Student: The target is tRNA pseudouridine synthase C from Bacteroidota.

Target sequence: MCARVTSPAPKNSTEAGLQVLWADAHLLAVCKPAGMPVQPDPGGDPDLLTAVRTRHPGEAIGLPHRLDRPVSGVVLLARTAPALAALDRAFRERTVAKTYLAVVTGAVAGDLHLEHRLVHDARHRRARLAGDGILARIHVHPLHRGDRYTLVEVVPQGGAFHQIRAQLAAAGHAIKGDVKYGARRGERDRSIALHALRIALPHPFTGERLCVEAPLPGTPTWAPWRPASGA

Starting minibinder sequence: SVLDLLDEDDDPLFMQQVLWAAMVEVKKNAKSEELVEEAEELMRKLNRVDYDDEDKARATFREYRKVAEEKMAR

In silico complex, binder last:
Amino acid sequence: MCARVTSPAPKNSTEAGLQVLWADAHLLAVCKPAGMPVQPDPGGDPDLLTAVRTRHPGEAIGLPHRLDRPVSGVVLLARTAPALAALDRAFRERTVAKTYLAVVTGAVAGDLHLEHRLVHDARHRRARLAGDGILARIHVHPLHRGDRYTLVEVVPQGGAFHQIRAQLAAAGHAIKGDVKYGARRGERDRSIALHALRIALPHPFTGERLCVEAPLPGTPTWAPWRPASGA
Amino acid sequence: SVLDLLDEDDDPLFMQQVLWAAMVEVKKNAKSEELVEEAEELMRKLNRVDYDDEDKARATFREYRKVAEEKMAR
């Protein structure tokens, strides 16, 4: 919960077709839908960064962190180069708290503290466990057990490529729809059940605690897991 | 200049975004439509870089830094 948000975005505000979660002169937070790339790639599909830049042509819109294409949730953007530099530093120094929700295969009966060494296999566009990899940690907390799946809260340390996806799969709890990491079936909309629920950090210029939450997608993947309405 | 934020080994996405910010500044201050069009062309090129090979992406952005410096000086 973002109980300490002091200047929340207006409800139902949108920019470039993206729900605005929070905004001021320095920062913009939006909800990325699953299936949208966060940044341009050679394929040329419409991406979040370009869409926002198009709506803000006089601003130095920058993207200090990324979400994978099939992942939904909070994306925080800088509106100026000094904001980009400050946010880049905050992510590198791990002063940004990130919380995800995931629907994973199998039963997760209690908390998991997963630690793996990961390498980015750029040729196959995946994370792979390897002894010479970067140390990656996540904390997993079960919220609700379904028949074949468990809804979990996931708090990562850092942001290695595909970190949450790879670590959950390595623990035998592949994310629903994440066939690259061992799910039996993809989702019809090609999403995976991983949602960047919340970002919290000190505002880089005011020092006030900024806490931004994105609502779960209104899609069949998430419908069984949605809590009672409220925003 | 905003380009002073760049280091040789920065993350390629950060490099791209600083270069984008530089071109926003060039467009703001440009005294000719030709320079505006040149800045916009570099911005289009920034959007076409492939990040699968990060070293190649960095090398490309280092070359684009030289282009950006030239445009900022005009």

All structures and binding effects here are computed predictions rather than experimental measurements.

What does Q16W/W20D, in the binder's first helix, do?

Tutor: Predicted affinity is far lower than for the starting design, our reference. There, binder Q16 hydrogen-bonds to target R53, and binder W20 rests against the same arginine. The candidate cannot be placed reliably on the target, so its contacts are unknown, and neither substitution can be blamed alone.

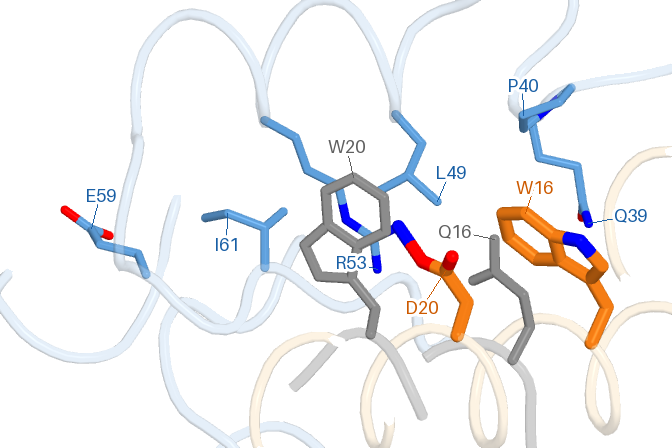
Q16W/W20D near target Q39, L49 and R53, with old side chains in gray, new ones in orange and target residues in blue. Throughout, dashed lines are the polar contacts of just the one model drawn; the text goes by what most predictions agree on, which may be fewer bonds.

Student: What about Q17W/W20D, in the same helix?

Tutor: This pair is predicted to diminish binding sharply. Binder Q17 normally lies against target G62, L63 and L84 and hydrogen-bonds to the L63 backbone. Tryptophan may be too bulky there, but no dependable bound structure emerges, and binder W20 is gone too.

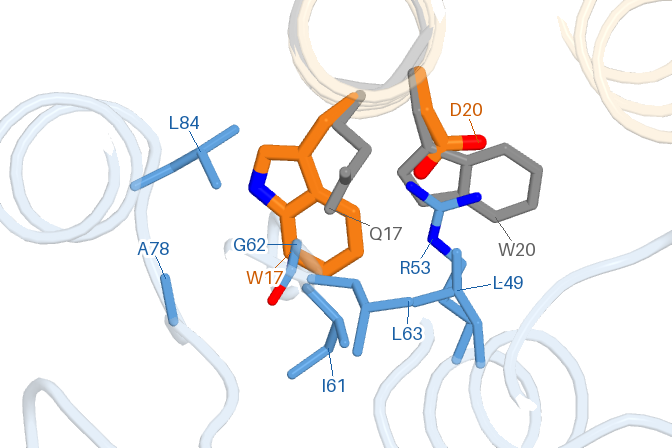
Q17W/W20D laid onto the reference pose, beside target R53, G62, L63 and L84.

Student: And Q17L/D50E, which also changes a binder loop?

Tutor: Predicted affinity decreases greatly. Binder D50 only grazes target P42 in the reference, and the candidate's placement is uncertain. Leucine's side chain cannot make glutamine's hydrogen bond to target L63, which may contribute.

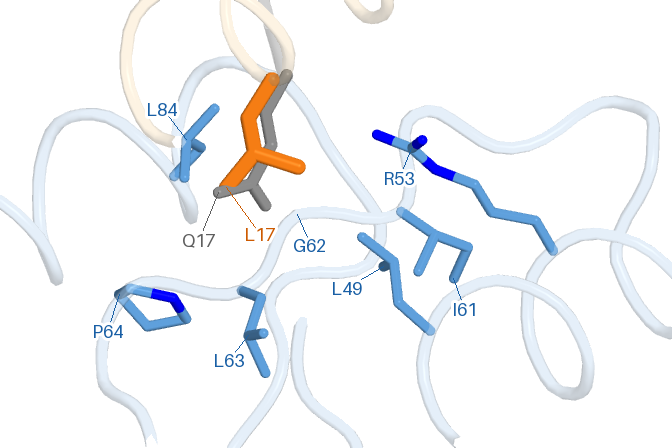
Q17L with target R53, G62, L63 and L84.

Student: How does Q17Y/A21I, both in the first helix, fare?

Tutor: It is predicted to be very harmful. Binder A21 has only marginal contact with target A60 and A81. Enlarging it and Q17, one helical turn apart, could crowd the interface, although there is no trustworthy pose to confirm that.

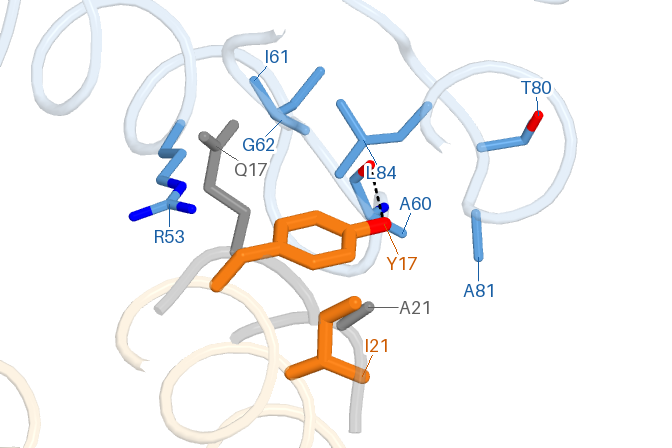
Q17Y/A21I among target A60, G62, A81 and L84.

Student: What happens with F14L, earlier in that helix?

Tutor: Predicted affinity is about the same, so the reference stays. Leucine sits against target L84 and D88 as phenylalanine does, suggesting that an aromatic ring is unnecessary. Elsewhere, binder L5 gains contact with target A81, while binder Q16 and D52 lose their polar links to target R53 and R125, respectively.

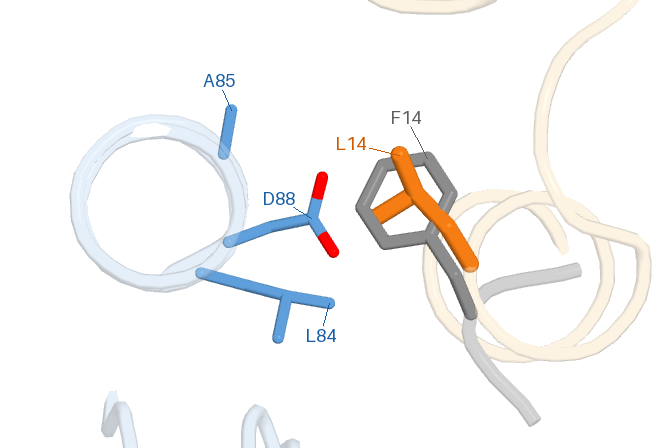
F14L beside target L84, A85 and D88.

Student: What about Q17M/D50I?

Tutor: Predicted affinity is much lower. Binder M17 keeps glutamine's packing partners and adds target P64, but loses the hydrogen bond to target L63. In the binder loop, I50 settles against target D41 and P42, and D52 also reaches that proline. Extra packing may not repay the lost bond, though the two substitutions cannot be separated.

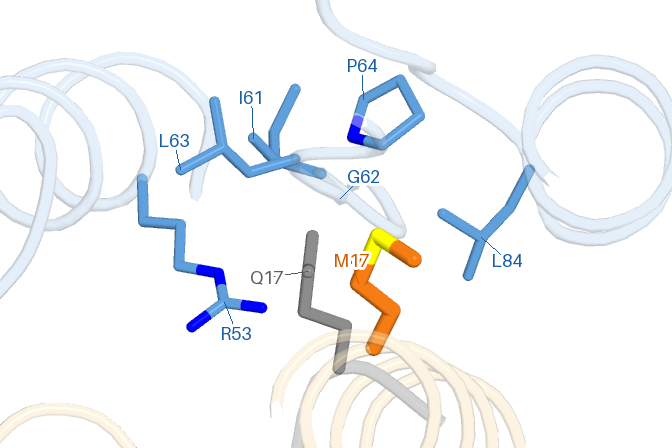
Q17M with target G62, L63, P64 and L84.

Student: And Q17D?

Tutor: Predicted affinity increases greatly, and this candidate becomes the reference. Aspartate preserves the packing and the hydrogen bond to the target L63 backbone, and adds a salt bridge to target R53. A short, negative side chain plausibly suits a site offering both backbone and a positive charge. Binder L13 also trades target Q39 for H65, while binder A21 and D52 gain target A60 and A122, respectively.

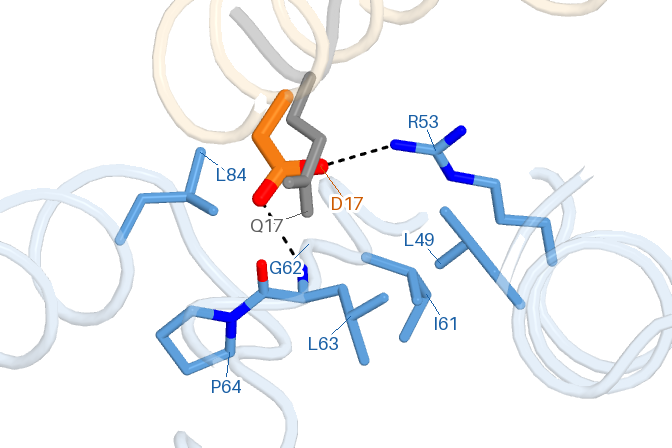
Q17D with target R53, G62, L63 and L84.

Student: From there, what does D17V do?

Tutor: It is predicted to diminish binding severely. Valine still touches target G62 and L84, but gives up the R53 salt bridge and its hold on L63. Other contacts shift, including a new salt bridge from binder D10 to target R92, without making up the loss. This single substitution suggests that position 17 needs polar bonding as well as packing.

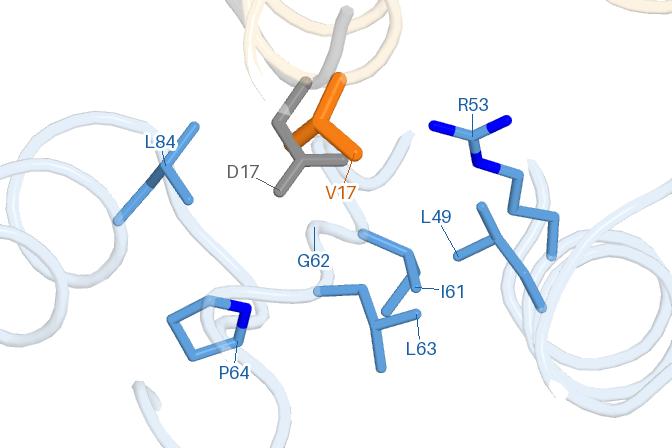
D17V with target R53, G62, L63 and L84.

Student: What about Y51L, in the loop after the binder's second helix?

Tutor: It is predicted to be helpful, and joins D17 in the new reference. Tyrosine leans on target Q39, whereas leucine meets target R66, whose hydrocarbon stem can suit an aliphatic neighbor. Binder L13 and F14 gain target P64 and A85, respectively. However, binder Q16 loses its bond to target R53, and binder D11 approaches the similarly negative target D88, so the benefit may reflect an overall change in fit.

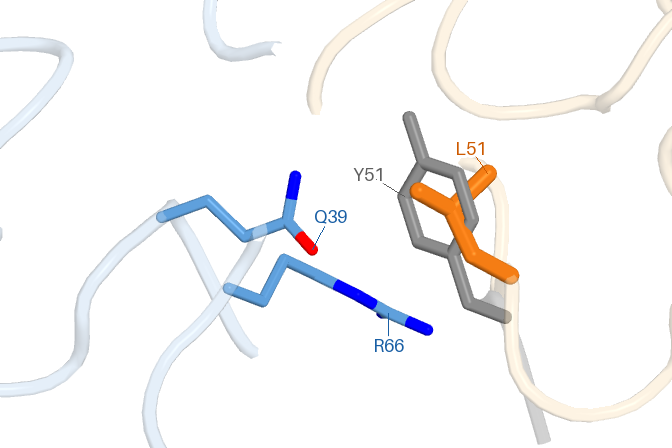
Y51L beside target Q39 and R66.

Student: How does D17L/D52E, changing the first helix and that loop, compare?

Tutor: Predicted affinity decreases steeply. Binder L17 retains packing but loses the polar bonds to target R53 and L63. Binder E52 hydrogen-bonds to target H120, where aspartate packs against it and forms a salt bridge with target R125. Binder L13 also loses much of its packing. Either substitution could be responsible.

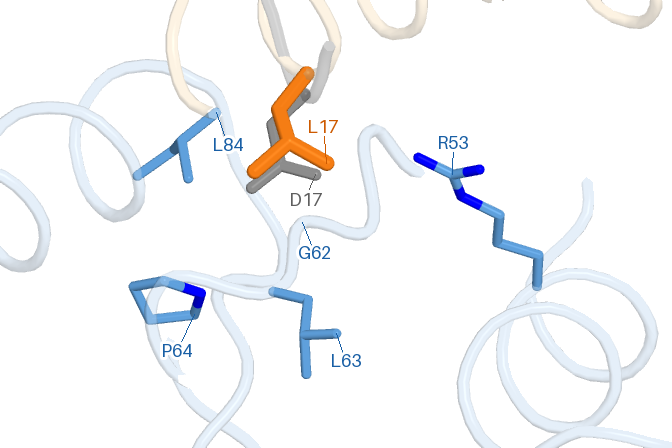
D17L with target R53, G62, L63 and L84.

Student: And D11S/D17Q, in the loop before the first helix and the helix itself?

Tutor: Predicted affinity is higher, and both enter the reference alongside L51. Serine removes a negative charge close to target D88, although binder D10 now approaches that residue. Binder Q17 replaces the salt bridge to target R53 with a hydrogen bond and keeps the bond to the target L63 backbone. Reduced repulsion with polar bonding preserved is a plausible explanation, but the pair does not show that glutamine itself beats aspartate.

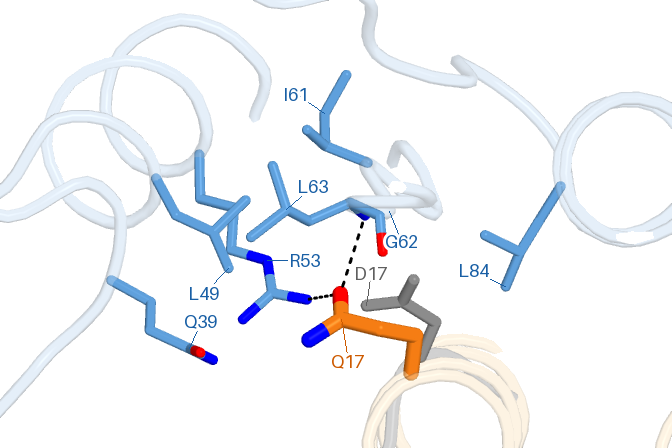
D17Q with target R53, G62, L63 and L84.

Student: What does D52L do in the binder's later loop?

Tutor: It is predicted to be harmless, with no clear gain, and is not kept. The salt bridge to target R125 disappears, but leucine nestles against target H120, A122, R125 and F161, with a backbone hydrogen bond to H120. Those contacts may compensate for the missing charge pair.

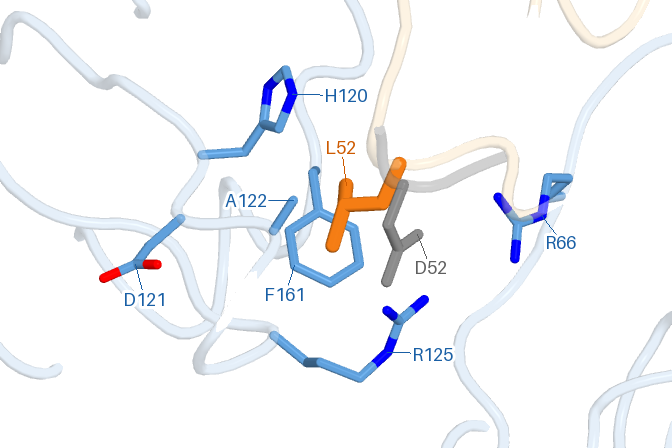
D52L among target H120, A122, R125 and F161.

Student: What about N47Y/L51I, in the second helix and the following loop?

Tutor: Predicted affinity is essentially unchanged, and the reference stands. Binder Y47 keeps asparagine's contact with target P40, adds target L49 and hydrogen-bonds to target R53. Binder I51 rests on target R66, which leucine only brushes in this reference. Losses may offset these gains, as binder L13 leaves target L63 and binder D52 leaves target A122.

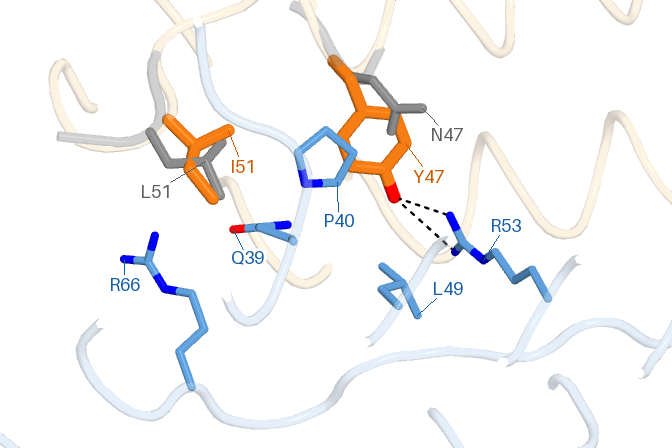
N47Y/L51I near target P40, L49, R53 and R66.

Student: And V24I, farther along the first helix?

Tutor: It is predicted to be neutral, so valine stays. Valine contacts target G58 and A60, while isoleucine keeps only G58. The extra carbon seems to offer no advantage against this target loop.

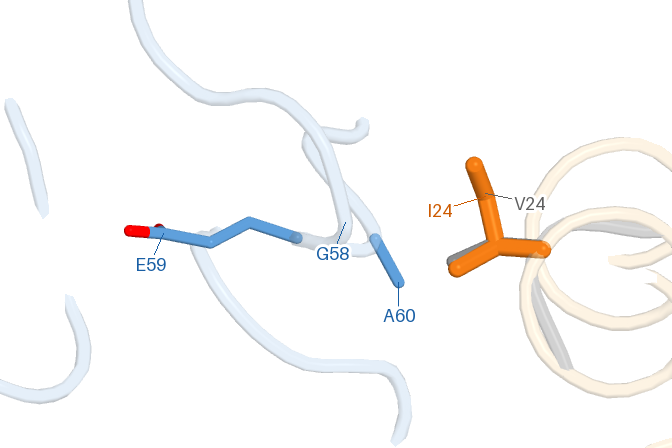
V24I beside target G58, E59 and A60.

Student: How does L13V, near that helix's beginning, fare?

Tutor: Predicted affinity is far lower. Leucine reaches target L63, H65 and R66, whereas valine merely skims L63 and R66. Binder V24 also loses target G58. Valine is probably too short to fill this site, and its branching near the backbone is generally less favorable in a helix.

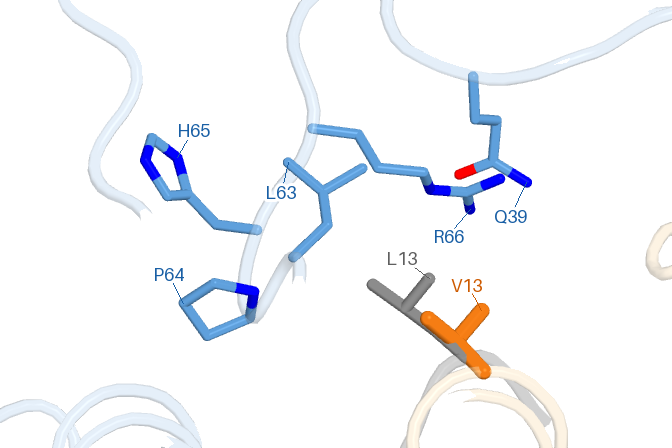
L13V with target L63, H65 and R66.

Student: What about K56E, in the binder's third helix?

Tutor: Predicted affinity hardly moves, and the substitution is not retained. Neither lysine nor glutamate makes lasting contact with the target, which probably explains why reversing the charge matters so little.

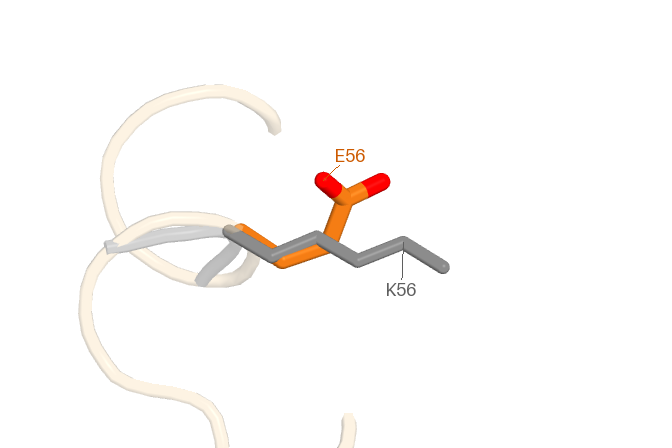
K56E, with no target residue near enough to draw.

Student: And Q16E/D52T, in the first helix and the later loop?

Tutor: Together they are predicted to be strongly harmful. Binder position 16 exchanges a hydrogen bond to target Q39 for a salt bridge to target R53. Binder T52 holds none of aspartate's contacts with target H120, A122 and R125, and binder L13 slips off target L63 and H65. Unlike leucine, threonine supplies no replacement packing at position 52, which may matter, although Q16E could also contribute.

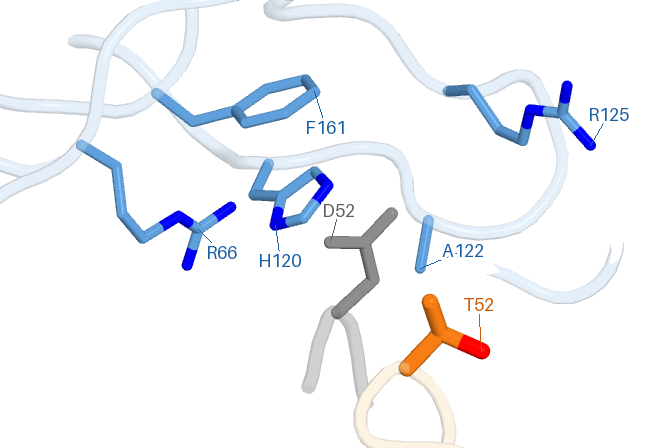
D52T near target H120, A122 and R125.

Student: Which candidate is best overall?

Tutor: The one carrying D11S/Y51L, with position 17 back at glutamine. Its predicted affinity is far higher than the starting design's, and its interface is modelled with confidence.

Final sequence: SVLDLLDEDDSPLFMQQVLWAAMVEVKKNAKSEELVEEAEELMRKLNRVDLDDEDKARATFREYRKVAEEKMAR

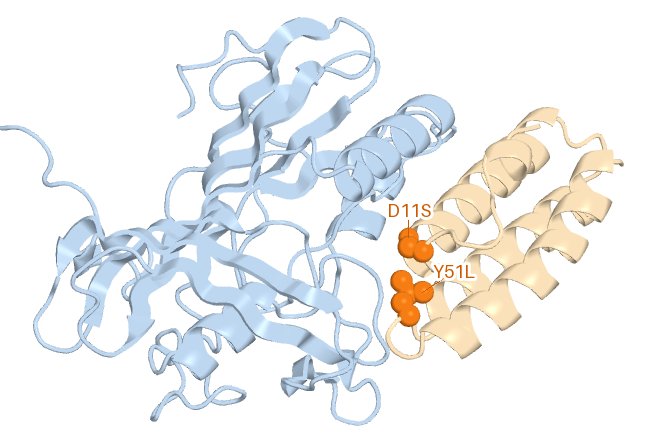
The whole final complex, with the target in pale blue, the binder in pale orange and side chains that differ from the start as orange spheres.

Student: What does this target want from a binder?

Tutor: The predictions favor a first helix anchored by leucine at binder position 13, against target L63, H65 and R66, and by aspartate or glutamine at position 17, bonding to target R53 and the L63 backbone. Binder position 14 accepts phenylalanine or leucine, and position 24 valine or isoleucine. Binder W20 covers target R53, though its contribution is never isolated.

In the binder's loops, they favor leucine over tyrosine at 51, and either aspartate or leucine at 52 to engage target H120 and R125. A neutral residue at binder position 11, near target D88, may also help. They argue against shortening binder L13, against hydrophobic or aromatic side chains at 17 and, more tentatively, against anything that detaches position 52 from the target.